The starting design was a helical minibinder of 67 residues. It sat with its third and fourth helices, and the loop between them, against strands and neighbouring loops of its target, a Tubby C-terminal domain-containing protein from the PVC group.

Target sequence: MSDTNETTTQATYSNQGQIAFYHANSKGSGAALRFEFKPPTGRRNGCFFMEMAQQKTPAIGAAKNRTAATFDWEHKATVKLSFMDVCETLAVLQQKQPSLGSNGKGLYHVNGEMDTLIGLRTNTEREGFTVGISRKDKQGNQIFKGHFLLSPTEAIGLEAIFSAALFYMAFGQSVAEAA

Starting binder: MLREFRSLDDLLDYLERRGHDSAREAVAAIRAQRGGFDAADANRFYRSGSARSPEDLVDFLEHLMRQ

Here is the predicted structure of the unmutated complex.
């Protein structure tokens, strides 16, 4: 069997509220997708930060001196997911709807300089979900464009974390103060 | 027109002037804590479409300071 494009997948998580998925391949076209929970603070509700970094280098070298693939975190795209954004994400992960957004075109985050589009949809040809972040300036120039193919197994973990987090996003300040 | 923040104090002064009560409360707490600051990340997020209010930037600053 000849396999000229090696693909690796890994996940990391921590008790500090981070989960990350890494998809590296030998062509350098992979990506990493990272979620960090930000607990409620003061009178502000909790949220998640979703971050995507494109693969920078492939794994290099022979097994004895192998260097792992790297990801371009220096030029990552970061988006904030509010309580309702997490709910809409869960609706897709739980297959209650096929894609994010009321018209299926994603969540649109806009300010005076940038349009950021966040996509999540159920795949039709392969199992799992496609996550996307597209960022354009007001002249239409693409500042960031990335996608990540979330596997069914990865989606199970993310769904569980998001489901549990909704409670803490709404009630976590009350629980923290009581402790 | 969006500005560039050169220091944590510069960012906190902006948030204190532009934020609602919850943002100003956060600024007071952050000054007392004196956490870390990554100017490049903060400016990139501030300029992104995902930073739609001062409160979004406060959430992001608290996120950076937890790392």
């Amino acid at each position: 069997m000849s396999d000229t494009n090696e693909t690796t997948t890994q996940a990391t998580y921590s008790n500090q509220g981070q989960i990350a998925f890494y998809h590296a391949n030998s062509k350098g076209s992979g990506a990493a997708l990272r979620f960090e929970f930000k607990p409620p603070t003061g009178r502000r509700n909790g949220c998640f930060f979703m971050e995507m970094a494109q693969q920078k280098t492939p794994a290099i070298g022979a097994a004895k001196n192998r260097t792992a693939a790297t990801f371009d975190w220096e030029h990552k795209a970061t988006v904030k997911l509010s309580f309702m954004d997490v709910c809409e994400t869960l609706a897709v992960l739980q297959q209650k709807q096929p894609s994010l957004g009321s018209n299926g075109k994603g969540l649109y985050h806009v300010n005076g300089e940038m349009d950021t589009l966040i996509g999540l949809r159920t795949n039709t040809e392969r199992e799992g979900f496609t996550v996307g972040i597209s960022r354009k300036d007001k002249q239409g120039n693409q500042i960031f464009k990335g996608h990540f193919l979330l596997s069914p197994t990865e989606a199970i973990g993310l769904e569980a974390i998001f489901s549990a987090a909704l409670f803490y996003m709404a009630f976590g300040q009350s629980v923290a103060e009581a402790a | 027109m969006l500005r560039e923040f050169r220091s944590l104090d510069d960012l906190l002064d902006y948030l204190e002037r532009r934020g609602h009560d919850s943002a100003r409360e956060a600024v007071a707490a952050i000054r007392a804590q004196r956490g870390g600051f990554d100017a490049a990340d903060a400016n990139r997020f501030y300029r992104s479409g995902s930073a739609r209010s001062p409160e979004d930037l406060v959430d992001f600053l608290e996120h950076l300071m937890r790392q």

On helix 4, the binder's D56, D59 and E62 formed salt bridges within a basic patch made of target K38, R44 and K80. Binder F45 and F60 rested against target F49 and T78, while the connecting loop hydrogen-bonded to target K80 and H109 to N111. Nothing was measured in a lab: every structure and every effect was a computed prediction. Each round applied swaps to the current lead, initially the starting design.

Round 1 introduced D21R+R47E+R66E. Binder D21 had grazed target R43, R47 had made a salt bridge with target E113 and a backbone hydrogen bond to N111, and R66 had leaned on target P39. The combination was expected to reduce affinity sharply. No reliable pose emerged. Placing glutamate near target E113 may have caused repulsion, but the swaps were not tested separately.

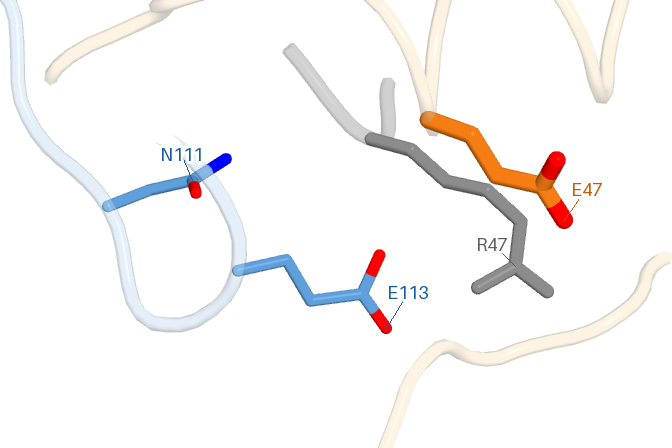
R47E overlaid on the earlier pose near target N111 and E113, with the old side chain gray, the new one orange and target residues blue. Only one of the repeated predictions is pictured each time, with dashes for its possible hydrogen bonds; only those that persist from model to model count as bonds in the text.

Round 2 tried E62A, at a residue that lay against target K38 and T41 and formed salt bridges with K38 and R44. A large reduction in affinity was expected. The variant could not be placed confidently, probably because alanine offered neither the reach nor the charge to engage those basic side chains.

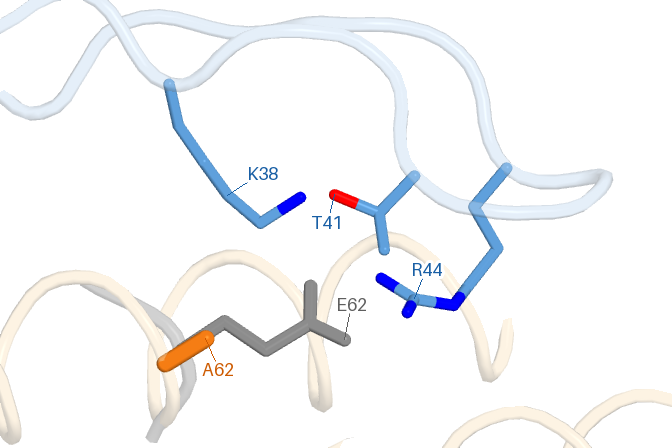
E62A overlaid on the earlier pose, with target K38, T41 and R44.

In round 3, S22W+S48K+E62Y changed the same glutamate and two serines. S22 had touched target R44, while S48 had contacted target R135 and bonded through its backbone to N111. These swaps were expected to reduce affinity greatly, and the binding mode became uncertain. Losing the charge at position 62 could have sufficed, although a lysine near target R135 may also have been unfavorable.

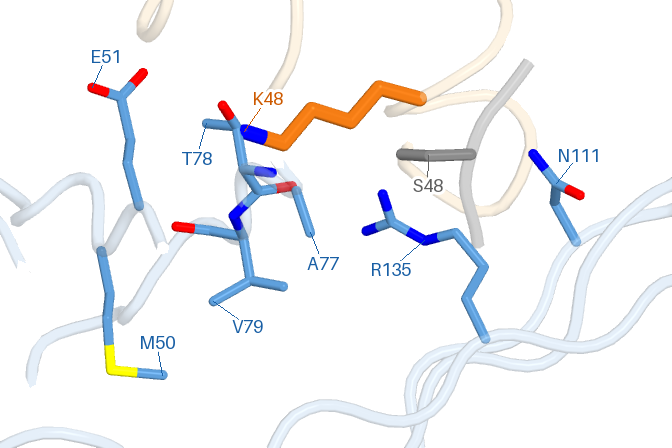
S48K overlaid on the earlier pose, with target residues including T78, N111 and R135.

Round 4 tested F60L, where the ring had rested on target F49 and T78. Affinity was expected to fall steeply. Leucine still touched both and reached target K80, but the pose shifted. New backbone hydrogen bonds formed elsewhere, while binder D41 lost target K76, binder R44 lost target E74, and binder F45 left target F49. The larger, flat ring probably helped set the binder's position.

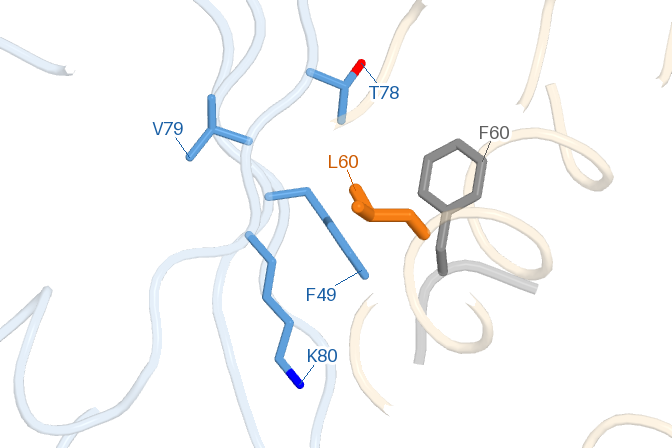
F60L with target F49, T78, V79 and K80.

Round 5 combined H20S+D41E+S53D. Of the old residues, only D41 had a steady partner, a salt bridge with target K76. The set was expected to enhance affinity, and it became the current lead. E41 kept that bridge despite lying near target E51, S20 brushed target R44, and D53 made no lasting contact. Binder S22 and S50 gained hydrogen bonds to target R44 and T78, respectively, while some contacts disappeared, including the bridge from binder R47 to target E113. Added negative charge may have suited the basic surface, but no individual swap could be credited.

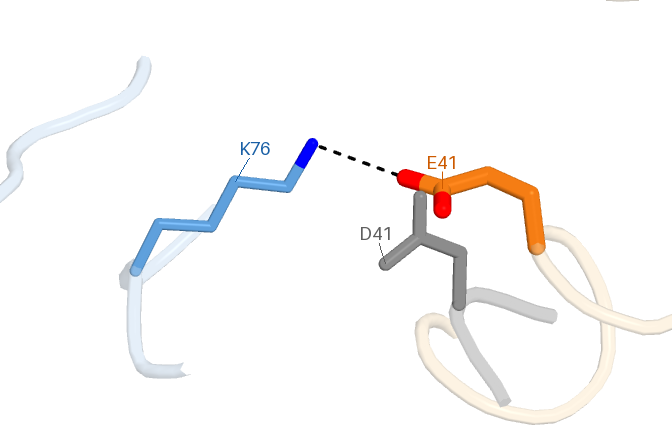
D41E with target K76.

Round 6 brought F45W+D59Q+H63R. F45 had lain on target F49 and T78, D59 had paired with target K38, R44 and K80, and H63 had hydrogen-bonded to target E36 while touching K38 and F49. Together they were expected to reduce affinity severely. No dependable pose was found; lost charge pairing and crowding by larger side chains were both plausible causes.

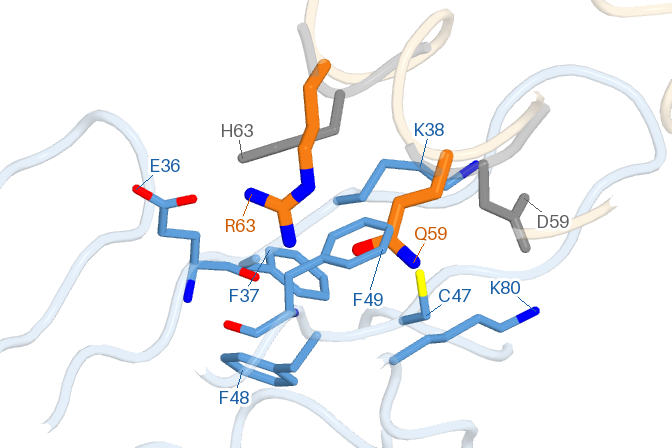
H63R and D59Q overlaid on the earlier pose, with target residues including E36, K38, F49 and K80.

Round 7 made F45L+S50A+E62K. F45 had contacted target F49 and T78, S50 had hydrogen-bonded to target R135 and the T78 backbone, and E62 had engaged target K38, T41 and R44. Much lower affinity was expected, and the binder's placement was unresolved. Lysine at position 62 would face positive charges, a likely liability, though the other swaps may have contributed.

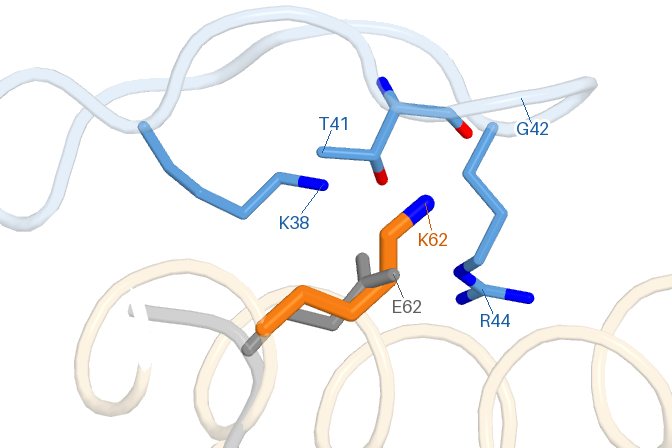
E62K overlaid on the earlier pose, with target K38, T41, G42 and R44.

Round 8 examined D59Y alone. The aspartate had touched target C47 and formed salt bridges with K38, R44 and K80. The swap was expected to reduce affinity greatly, and it yielded no trustworthy pose. A bulky, neutral ring presumably could not replace a compact carboxylate among those basic residues.

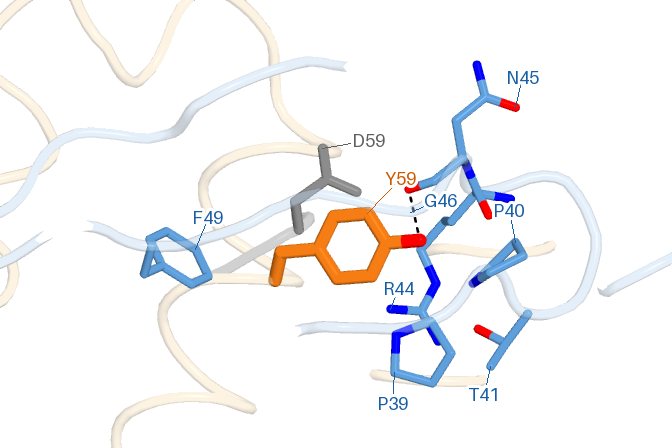
D59Y with target residues including P39, T41, R44 and F49.

Round 9 turned to helix 1 with R18N, at a position lacking steady target contact. This was expected to enhance affinity and was carried into the current lead. Asparagine made no steady contact either, so the interface did not explain the gain.

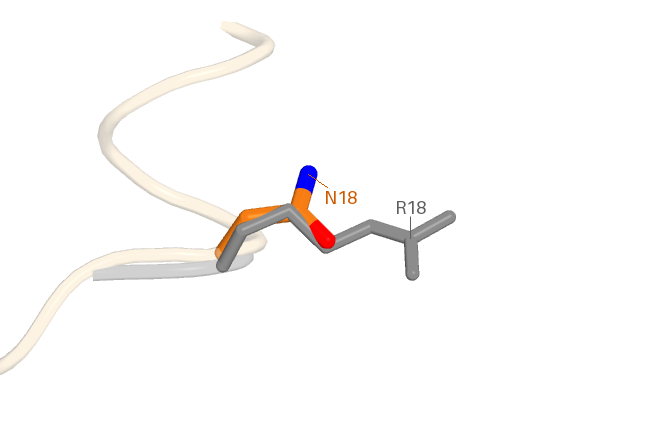
R18N, with no target residue near enough to draw.

In round 10, R52A replaced a loop arginine that had rested on and hydrogen-bonded to target H109, close to the like charge of K80. Affinity was expected to drop substantially. Alanine only grazed target V110, and binder A51 lost its backbone bond to target N111. Binder Y46 bonded to N111 instead, and R47 regained its bridge to target E113. The arginine's hold on H109 apparently outweighed any repulsion and may have steadied the loop.

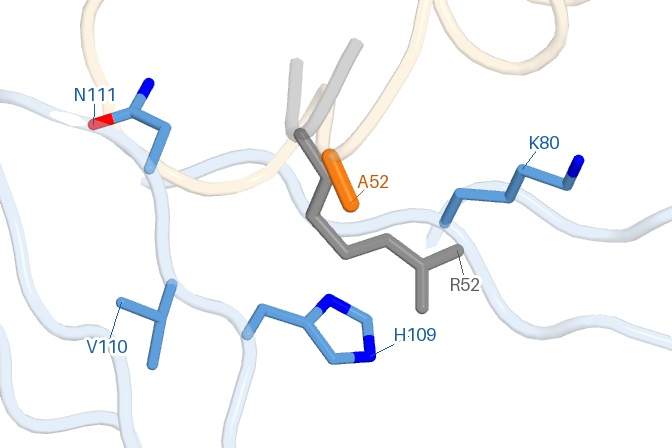
R52A with target K80, H109, V110 and N111.

Round 11 applied S20G+D21E+S22Q. S20 and D21 had lightly touched target R44 and R43, respectively, and S22 had hydrogen-bonded to target R44. The trio was expected to reduce affinity strongly. G20 had no steady contact, while E21 formed a salt bridge with target R43 and Q22 lay against that arginine. Trading away the contacts with target R44, or loosening the loop with glycine, may have cost more than the new bridge supplied.

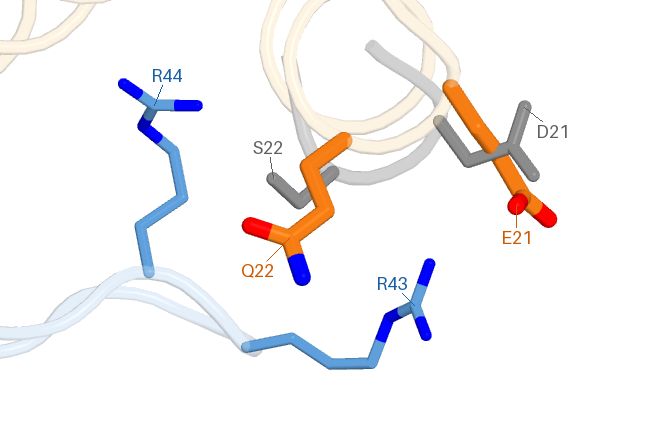
S22Q and D21E with target R43 and R44.

Round 12 comprised E25N+S50T+E55D. E25 had paired with target R43, S50 had bonded to target T78 and R135, and E55 had held target R44 through a salt bridge and a backbone hydrogen bond. A large loss of affinity was expected. N25 had no regular partner, and D55 merely rested against target R44. T50 bonded to target H109 and the K80 backbone, while binder R52 lost its hydrogen bond to H109. The missing salt bridges were a likely cause, though inseparable from the loop changes.

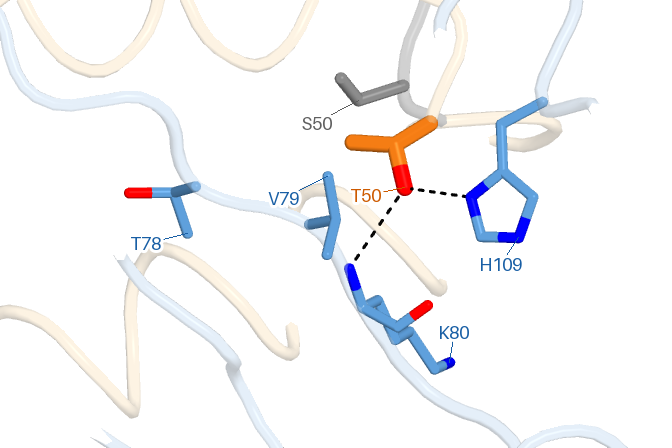
S50T, with the old binder overlaid on the new pose, near target T78, V79, K80 and H109.

Round 13 tested D21A, where aspartate had only skimmed target R43. Affinity was expected to stay about the same, and the current lead was retained. Alanine made similarly faint contact, suggesting that this peripheral charge contributed little.

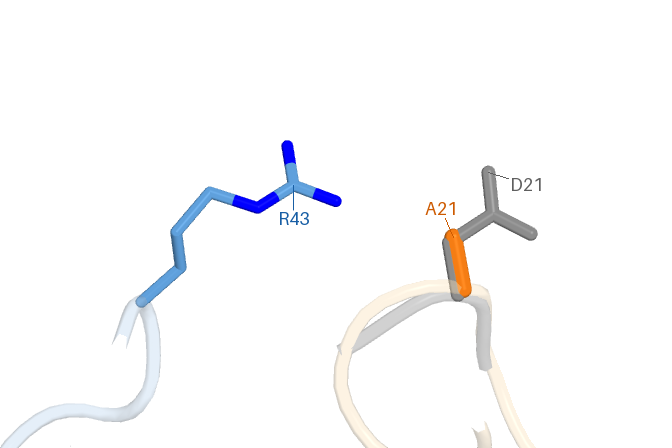
D21A with target R43.

Round 14 placed A39L in helix 3, where alanine had no persistent target contact. The swap was expected to enhance affinity, and the variant became the current lead. Leucine also lacked a steady partner. It may have improved the binder's own packing, but the contacts offered no explanation.

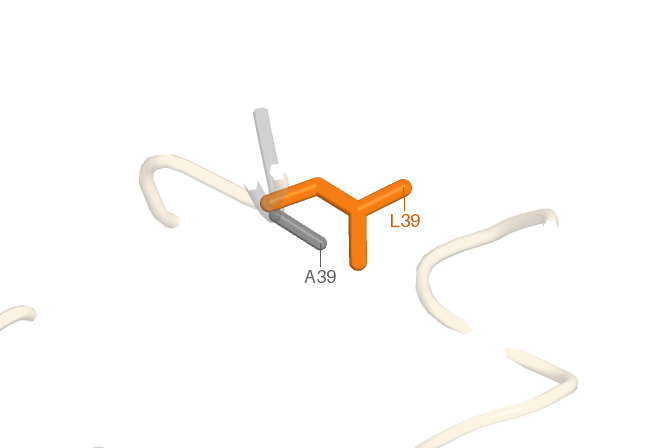
A39L, with no target residue close enough to show.

Round 15 tried Q67N at the binder's C terminus, which had brushed target E36. Essentially unchanged affinity was expected, and the swap was not kept. Asparagine grazed target Q16 instead, consistent with a loosely engaged chain end.

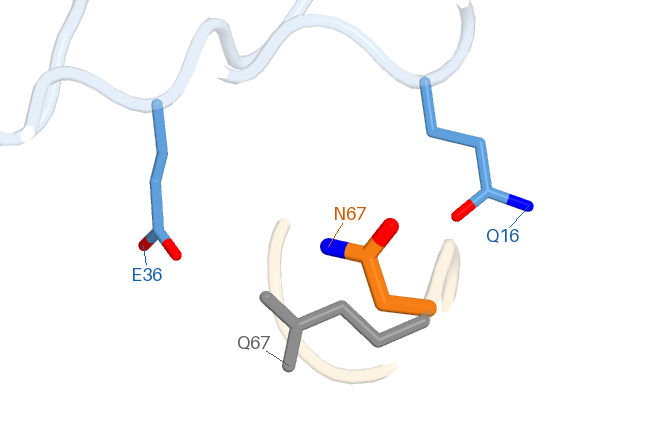
Q67N with target Q16 and E36.

The best design overall came from round 14. It carried R18N+H20S+A39L+D41E+S53D, had a confidently predicted interface, and was expected to have much higher affinity than the start.

Final binder: MLREFRSLDDLLDYLERNGSDSAREAVAAIRAQRGGFDLAEANRFYRSGSARDPEDLVDFLEHLMRQ

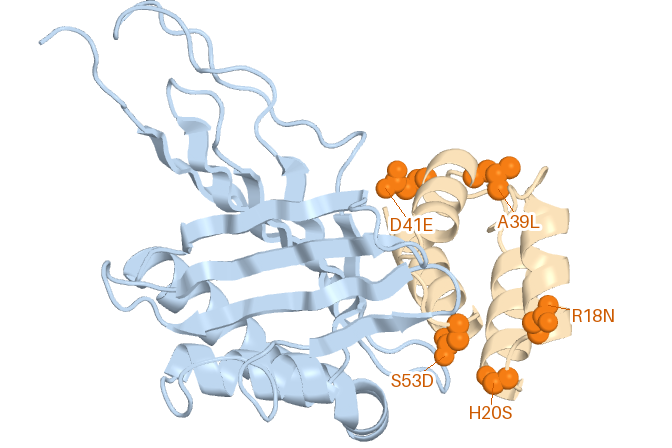
The final complex, with the target pale blue, the binder pale orange and side chains that differ from the start as orange spheres.

The predictions favored a binder that presented an acidic face of helix 4 to target K38, R44 and K80. Binder D59 and E62 had the clearest support, since every variant replacing either lost its reliable pose. Binder E55 and D56 extended that network, and E25 paired with target R43, though none was tested alone. Beside the charges, the predictions favored phenylalanine over leucine at binder position 60 against target F49, and arginine over alanine at position 52 against target H109. Binder F45 and H63 also met target F49, and small hydrogen-bonding serines occupied positions 22 and 50, but the evidence for these came only from combined swaps.

The changes to avoid were neutralizing or reversing the central acids, removing the ring at position 60 and truncating the loop arginine. Binder positions 21 and 67 tolerated the single swaps tried. Predicted affinity rose when the central residues were kept and the swaps lay at the rim of the interface or outside it, although not every change there helped.